The starting design was a 65-residue minibinder that laid two helices against a largely helical patch of its target, a protein from Paenibacillus containing a magnesium transporter MgtE intracellular domain.

Target sequence: MIKLNQYEYKEEYTYYMLQALREGDKEVFRKDFLNLHPTDQTEFFLSLDDNRRLRIYSFLHPTEFSEIFSELNPDMQKKIIVELDRKYAIDMLNELPSDDAADFFGLLTHKEADFFLTRMEKDAFL

Starting binder sequence: MKFSSETVRALRTLVRIFKFVLKKSKNASPEDKKEILKRVVRTFSRRNGIDVEEGLEVFREVLDS

This is the structural model for those sequences.
């Protein structure tokens, strides 16, 4: 596990991850990204534009993304959850610890919570 | 007590949240379940303008059923 602020070639490491993401090199991206400390994974994720975020969702398993999602602040969680494909979002929320999932729903208006719960009504949770 | 339509909808949503959280925490101790659900009740009730005691009553009813 690598901490980027302690890594001598930080700029090159970040550049290669961005290049792998741009070129669609899933296994190259996964190798370098999953080797990062979770805090650095989240920081890298937050630095991405919309298109690169969409690609990262296709490269990461729901379990892997749930660890990033747990570190996001509530406003960002609400933004990101609607960017996810429905099945992916359900699988990702299922991978959250119970307290993280409870905290996410507890911060929603009842209309927001109903909207998401209705989208999740498929077999995965009920 | 009389509840507004908005309050009734929010309480129904709280029940849905409880069911989801209980399913995820089925392996947790009874004490851990209670703490997680109480936290959700307090935050959701405040966020949605529900009296926290009314939210806690819904929680107690769900656990007893």
């Amino acid at each position: 596990m690598i901490k980027l602020n302690q890594y001598e070639y930080k700029e090159e490491y970040t550049y290669y991850m961005l290049q792998a993401l741009r070129e669609g090199d899933k296994e190259v991206f996964r190798k370098d990204f999953l080797n990062l400390h979770p805090t650095d994974q989240t920081e890298f994720f937050l630095s991405l534009d919309d298109n690169r975020r969409l690609r990262i969702y296709s490269f990461l398993h729901p379990t892997e993304f749930s660890e990033i999602f747990s570190e996001l602040n509530p406003d960002m969680q609400k933004k990101i959850i609607v960017e996810l494909d429905r099945k992916y979002a359900i699988d990702m929320l299922n991978e959250l610890p119970s307290d993280d999932a409870a905290d996410f729903f507890g911060l929603l208006t009842h209309k927001e919570a109903d909207f998401f719960l209705t989208r999740m009504e498929k077999d995965a949770f009920l | 007590m009389k509840f507004s339509s908005e309050t009734v909808r929010a309480l129904r949503t709280l029940v849905r949240i409880f069911k989801f959280v209980l399913k995820k925490s089925k392996n947790a101790s009874p004490e851990d379940k209670k703490e997680i659900l109480k936290r959700v009740v307090r935050t959701f009730s405040r966020r949605n303008g529900i009296d926290v005691e009314e939210g806690l009553e819904v929680f107690r009813e769900v656990l007893d059923s």

All structures and binding outcomes described here were computed, not measured. Residues numbered up to 65 belong to the binder, and all higher numbers to the target.

Along helix 1, E6, A10 and T13 met target H110, while T13 and R16 made polar contacts with D114. I17, F20 and V21 covered a nonpolar surface formed by A102, F105, L117 and M120, and K24 hydrogen-bonded to the backbone of N94 and L96. On helix 2, R39 formed a salt bridge with target D103, V40 touched A102, and T43, F44, R47 and N48 followed the stretch from G106 to H110.

Each round made substitutions in the parent sequence, meaning the best design up to that point.

## Round 1: positions 13, 40 and 47

The T13H/V40I/R47F variant was evaluated, and the predicted verdict was strongly detrimental. In the parent, T13 hydrogen-bonded to target D114, V40 rested against A102, and R47 bonded to the L107 backbone. The variant could not be placed reliably on the target. Lost hydrogen bonds or added bulk may have contributed, but no substitution could be singled out.

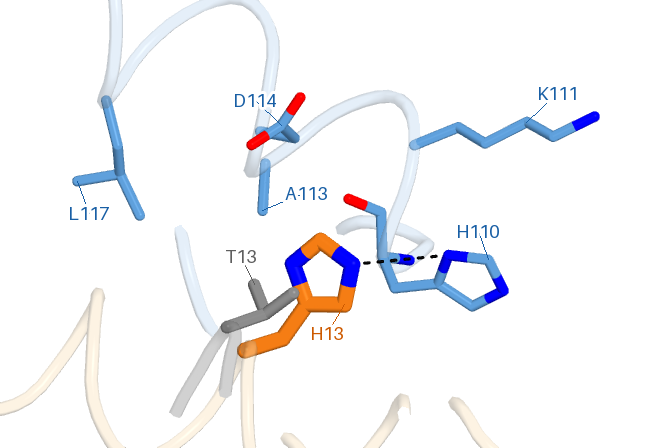
T13H beside target H110, A113 and D114, with the old side chain gray, the new one orange and target residues blue. Each close-up shows one of several predicted models, with close polar atoms joined by dashes; the text follows the consensus of the predictions, so the two can differ.

## Round 2: positions 6, 39 and 44

When E6R/R39Y/F44Q was introduced into the parent sequence, predicted binding was greatly weakened. No dependable binding mode emerged. The substitutions reversed a charge beside target H110, removed the positive partner of D103, and replaced the ring lying against G106 and H110 with a polar amide. Any of these could have been costly.

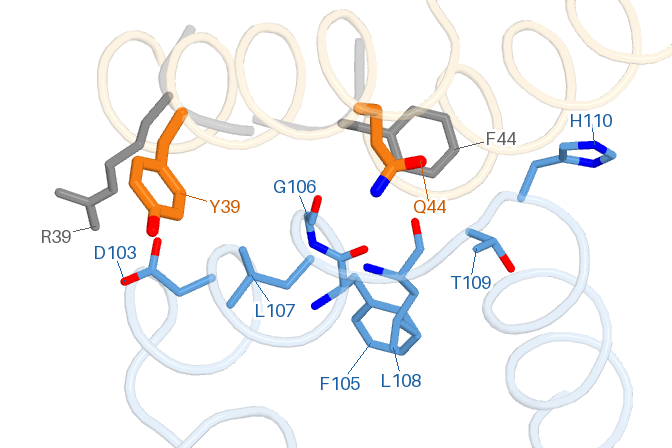
F44Q and R39Y near target D103, G106 and H110, with the variant laid onto the earlier design's pose.

## Round 3: positions 36 and 44

The I36V/F44L pair severely compromised predicted affinity. I36 had only grazed target S98, D99 and A102, whereas F44 lay against G106 and H110. Glycine has no side chain and leaves backbone exposed, which a flat ring may cover better than branched leucine. That remained an inference, since two residues changed and the variant's position was uncertain.

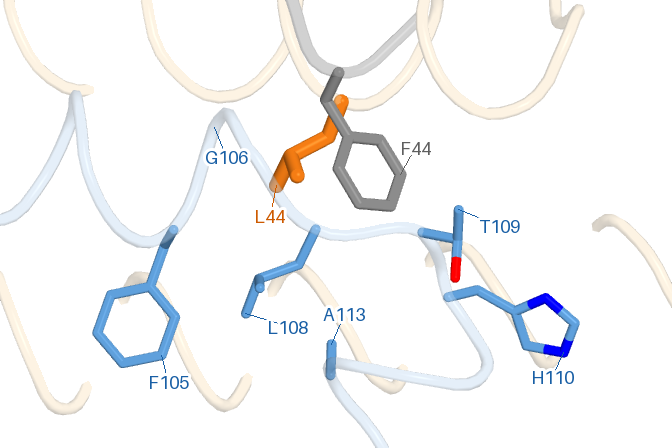
F44L with target F105, G106 and H110.

## Round 4: positions 39 and 44

Our model suggested that R39K/F44L greatly hindered recognition of the target. Lysine kept the positive charge that R39 had offered target D103, yet the complex could not be modelled with confidence. Leucine at 44 was shared with the previous round, which raised suspicion of it without isolating its effect.

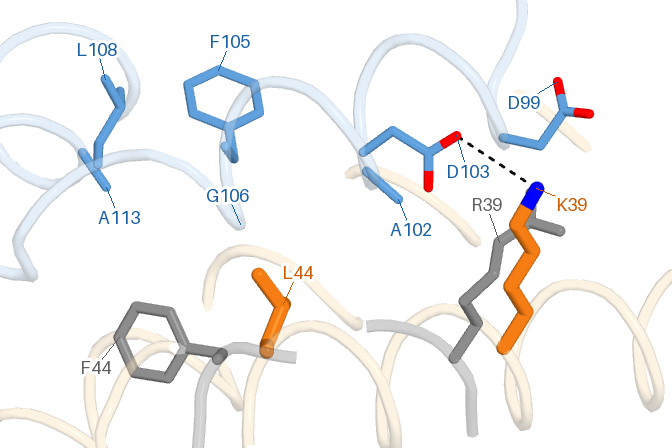
F44L and R39K near target D99, D103 and G106.

## Round 5: positions 10 and 44

A10Y/F44I left the design a much weaker binder in the prediction. Both original residues touched target H110. Tyrosine may have crowded that histidine, while isoleucine removed the aromatic face beside it, but there was no trustworthy structure in which to check either idea.

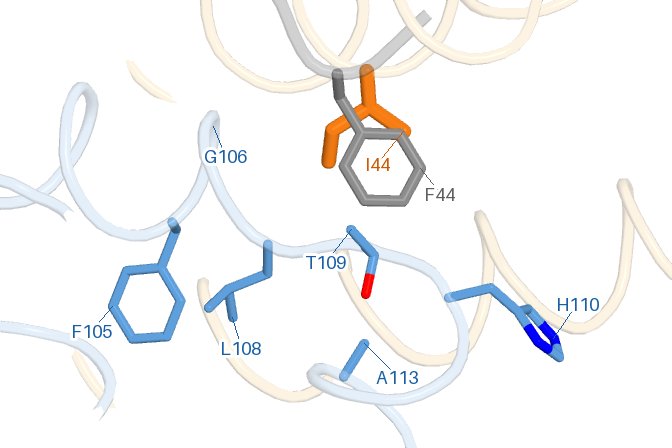
F44I with target G106, T109 and H110.

## Round 6: position 17

For I17F, the computed verdict was strongly detrimental. The new ring kept isoleucine's contact with target F105 and also reached L117, and F44 gained a contact with A113. However, T13 lost its hydrogen bond and contact with D114, and V21 left A102. The larger side chain apparently shifted the helix, gaining local contact at its neighbors' expense.

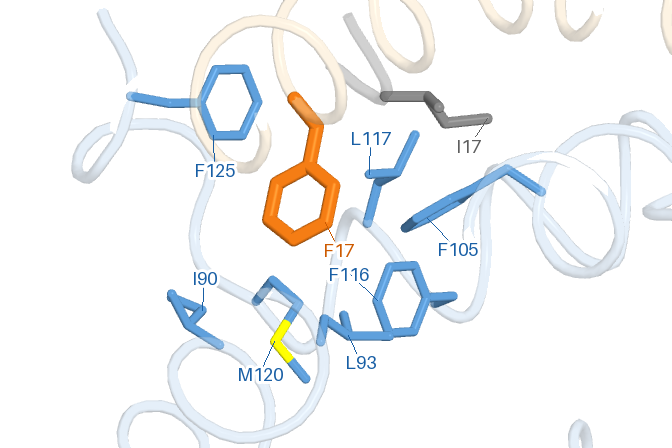
I17F among target F105, L117 and M120, with the old binder laid onto the new pose.

## Round 7: positions 17 and 44

With I17L/F44L in the parent sequence, modelled binding was greatly weakened. Leucine matched the size of the isoleucine against target F105, but the variant found no reliable placement. Because the ring at 44 was removed too, the round said little about leucine at 17.

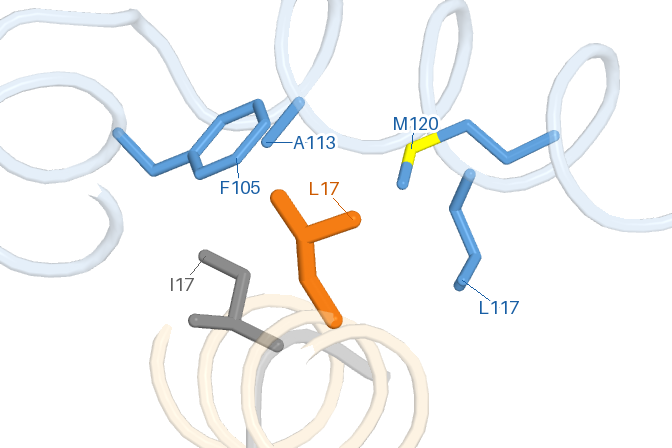
I17L with target F105, A113 and L117.

## Round 8: position 9

The R9A substitution spared predicted affinity, leaving it about the same. Arginine and alanine both merely brushed target H110, and T43 picked up a contact with L107. The long, charged side chain seemed to contribute little at this edge. With no clear gain, R9 was retained.

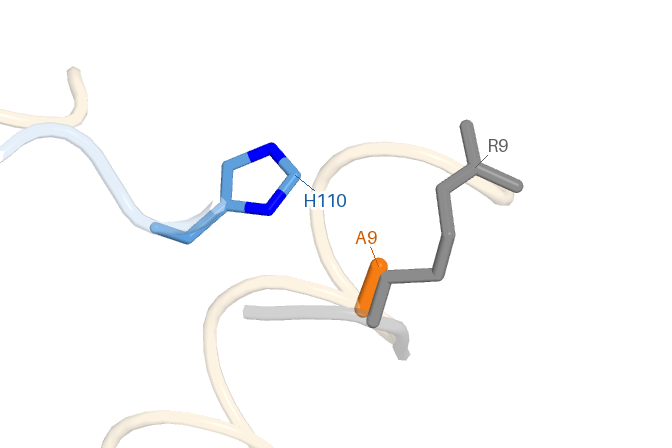
R9A beside target H110.

## Round 9: position 25

Our model suggested that S25A enhanced recognition of the target. Both residues made only glancing contact with target S98, so the contacts did not explain the gain. Alanine favors helices more than serine does and may have steadied helix 1. S25A was carried into the parent sequence.

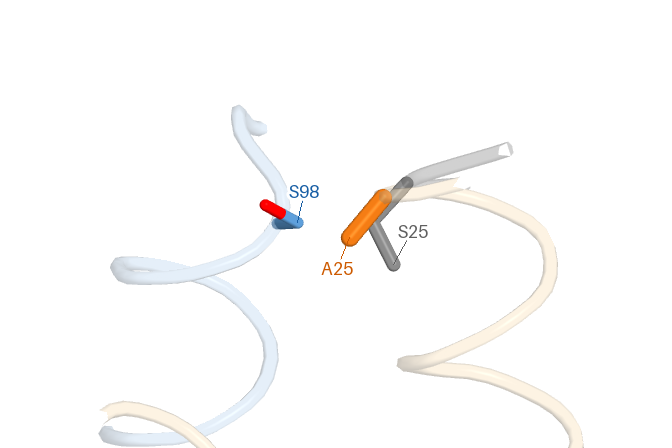
S25A beside target S98.

## Round 10: positions 6, 9 and 39

E6S/R9S/R39E made the design a far weaker predicted binder. S6 lost glutamate's hydrogen bond to target H110, while position 9 stayed peripheral. E39 gave up the D103 salt bridge and made no lasting contact, plausibly because the two acids repelled each other. Gains from T43 to L107 and from the F44 backbone to G106 did not compensate.

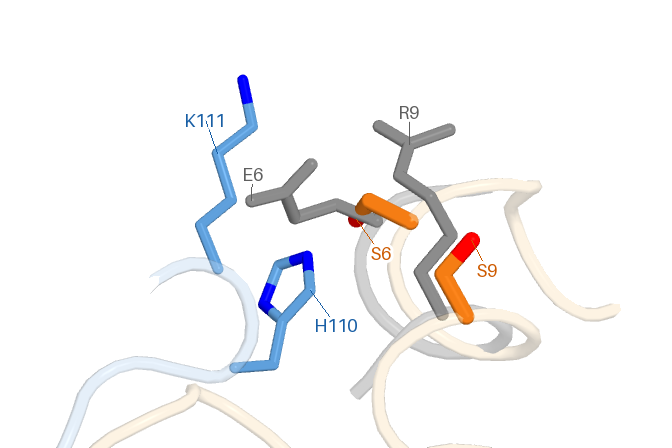
E6S and R9S near target H110 and K111.

## Round 11: positions 9, 10 and 47

The computed verdict on R9Y/A10P/R47L was strongly detrimental. Tyrosine added bulk near target H110, and leucine could not reproduce the R47 side chain's hydrogen bond to L107. Proline, lacking a backbone NH, may also have distorted helix 1 where A10 met H110. The variant's placement was too uncertain to separate these possibilities.

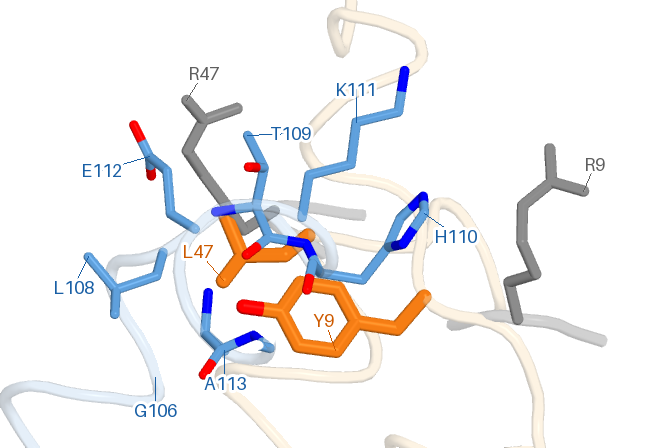
R9Y and R47L near target G106, T109 and H110, with the variant laid onto the earlier design's pose.

## Round 12: positions 43 and 47

When T43K/R47A entered the parent sequence, predicted binding improved. K43 kept threonine's contact with target G106 and added a salt bridge to D103. A47 surrendered the hydrogen bond to L107 and only skimmed the surface, but removed a positive charge close to target K78. Elsewhere, R39 bonded to the D99 backbone, F44 bonded to the G106 backbone and touched T109, and I36 lost contact with D99.

Together, the substitutions moved a positive charge from a basic neighbor to an acidic one, a plausible source of the gain. Both were carried forward.

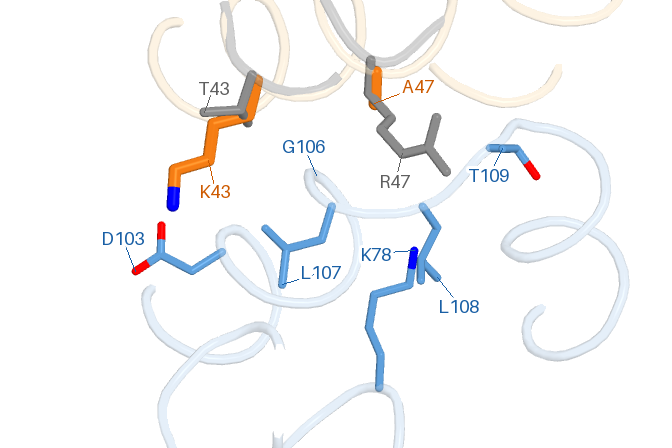
R47A and T43K with target K78, D103, G106 and L107.

## Round 13: positions 10, 20 and 39

The A10Y/F20Y/R39H combination severely compromised predicted affinity, and no convincing complex emerged. Y10 again put bulk beside target H110, and Y20 brought a hydroxyl to a mostly nonpolar site formed by F105, L117 and M120. Histidine, shorter and usually neutral, was unlikely to replace R39's bonds to D99 and D103.

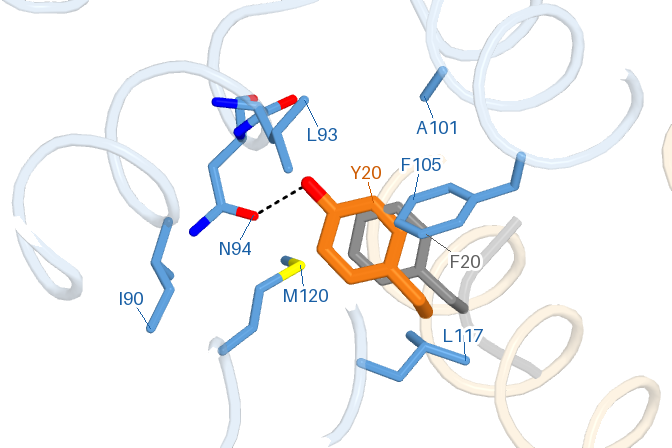
F20Y among target N94, F105, L117 and M120.

## Round 14: position 42

Our model suggested that R42K hindered recognition of the target. Neither residue made a persistent contact with it, and the charge was unchanged. F44 lost its contact with target T109, hinting at an indirect effect, but the contacts offered no clear explanation.

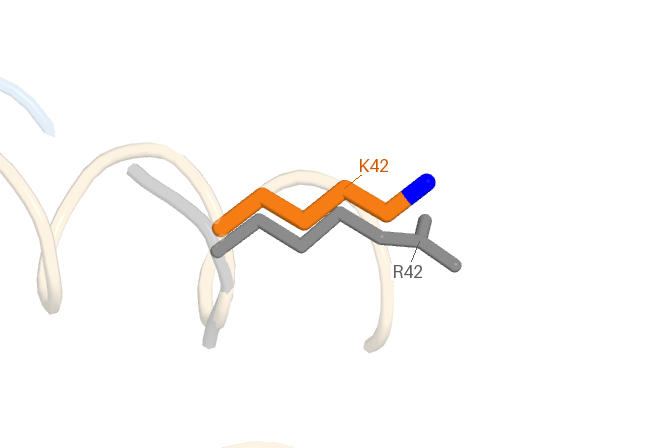
R42K, with no target residue close enough to be drawn.

## Round 15: positions 13 and 44

T13F/F44M left a much weaker binder in the prediction, with no dependable placement. Phenylalanine could not supply T13's hydrogen bond to target D114, and methionine replaced the rigid ring against G106, T109 and H110 with a flexible chain. Either change might have been enough.

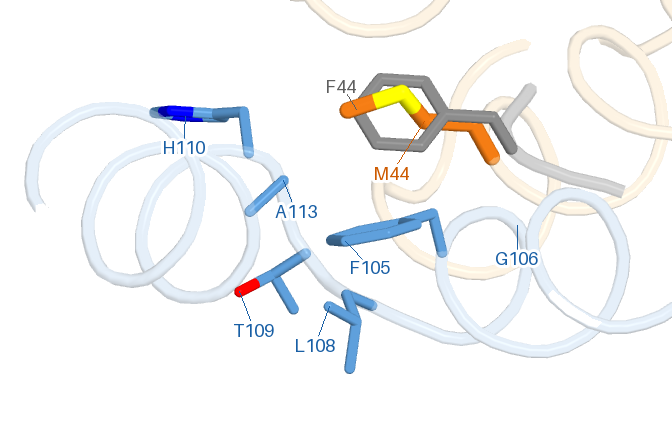
F44M with target G106, T109 and H110.

## Round 16: position 24

K24Q received a predicted verdict of detrimental. Lysine had hydrogen-bonded to the backbone of target N94 and L96 while lying along P97, S98 and A101. Glutamine bonded only to N94 and touched just N94 and S98. F20 gained L93, but R39 lost its bond to D99. Lysine's reach and charge probably suited the backbone carbonyls at the end of this target helix better.

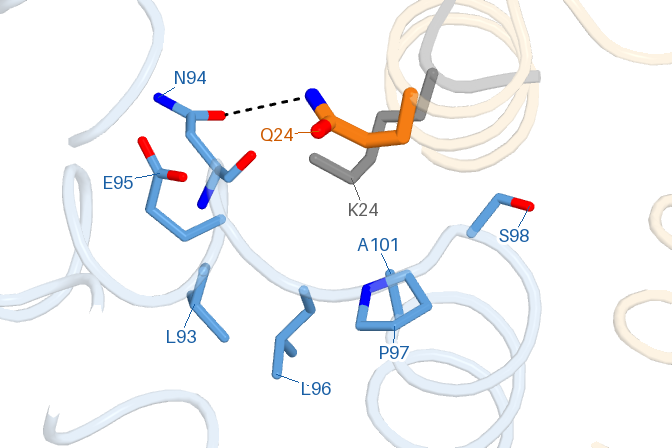
K24Q with target N94, L96, P97 and S98.

## Round 17: position 44

When F44M alone was introduced into the parent sequence, predicted binding was greatly weakened. The variant could not be reliably positioned, so replacing this one ring was enough to unsettle the modelled complex. Methionine is also hydrophobic, suggesting that the surface at target G106, T109 and H110 needed phenylalanine's flat shape. This fitted every earlier variant at 44.

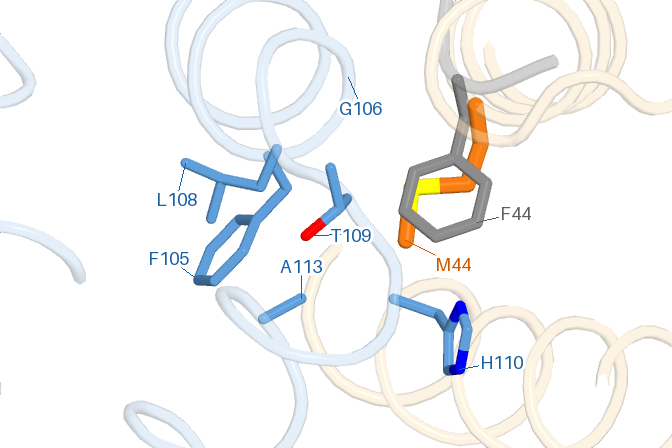
F44M beside target F105, G106 and H110.

## Round 18: positions 9, 25 and 43

The R9E/A25F/K43R combination sharply compromised predicted affinity. E9 remained peripheral, and R43 kept the salt bridge to target D103. F25, unlike alanine, reached L93, N94 and F105, while F20 and K24 gained contacts with I90, and F20 with F116 as well. Meanwhile K24 lost both backbone hydrogen bonds and V21 left A102. The new ring may have drawn helix 1 out of register, although it was not tested alone.

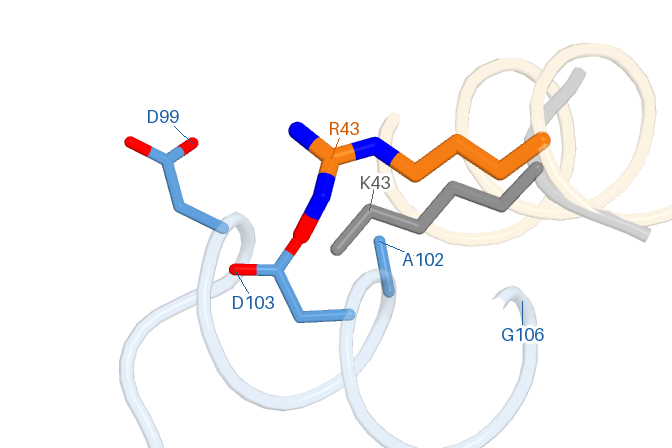
K43R near target D99, D103 and G106, with the old binder laid onto the new pose.

## Round 19: positions 10, 20 and 40

Our model suggested that A10I/F20L/V40L enhanced recognition of the target. I10 and L40 presented larger aliphatic side chains to the same partners, target H110 and A102. L20 retained F105, L117 and M120 but no longer touched N94. I36 regained D99 and K43 bonded to the D103 backbone, while E6 left H110 and K24 lay less closely against L96. The redistributed bulk may have given a snugger fit, though no substitution could take individual credit. All three were kept.

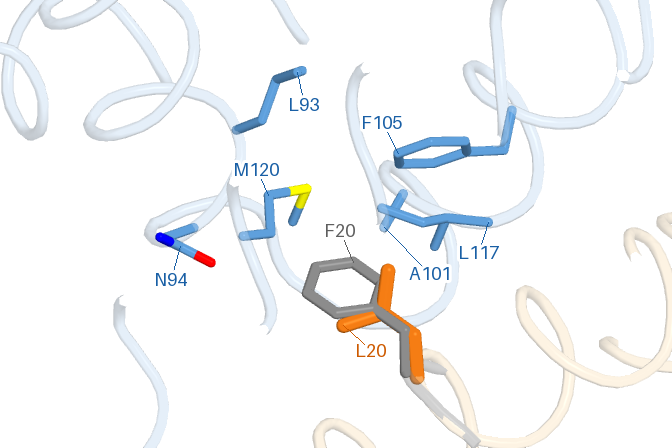
F20L among target F105, L117 and M120.

## What the predictions favored

The best design overall came from round 19 and carried A10I/F20L/S25A/V40L/T43K/R47A. It had a confidently modelled interface and was predicted to bind far better than the starting design.

Final binder sequence: MKFSSETVRILRTLVRIFKLVLKKAKNASPEDKKEILKRLVRKFSRANGIDVEEGLEVFREVLDS

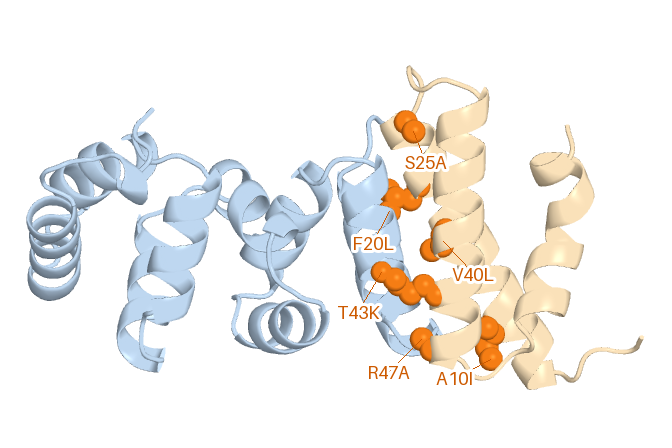
The whole final complex, with the target pale blue, the binder pale orange and side chains that differ from the start shown as orange spheres.

The predictions favored moderately sized aliphatic residues across the nonpolar center: I17 and L20 against target F105, L20 also against L117 and M120, and V21 and L40 against A102. Beside H110 they accommodated I10 and favored phenylalanine at 44, which also covered G106.

Around this center, they favored matched polar partners. K24 bonded to the target backbone at N94 and L96, T13 to D114, and R39 and K43 supplied positive charge beside D103. R16 paired with D114 and E121, and N48 bonded to the L108 and H110 backbone, although neither was varied. Alanine suited position 25 and, alongside K43, position 47 near target K78.

The clearest changes to avoid, each predicted to be harmful alone, were F44M, I17F, K24Q and, for unclear reasons, R42K. Combined substitutions also cautioned against aromatic residues at 10, 13 and 25, proline within helix 1, and an acid facing D103. Extra nonpolar contact was not favored when it came at the cost of the surrounding hydrogen bonds to D114 or the N94 and L96 backbone.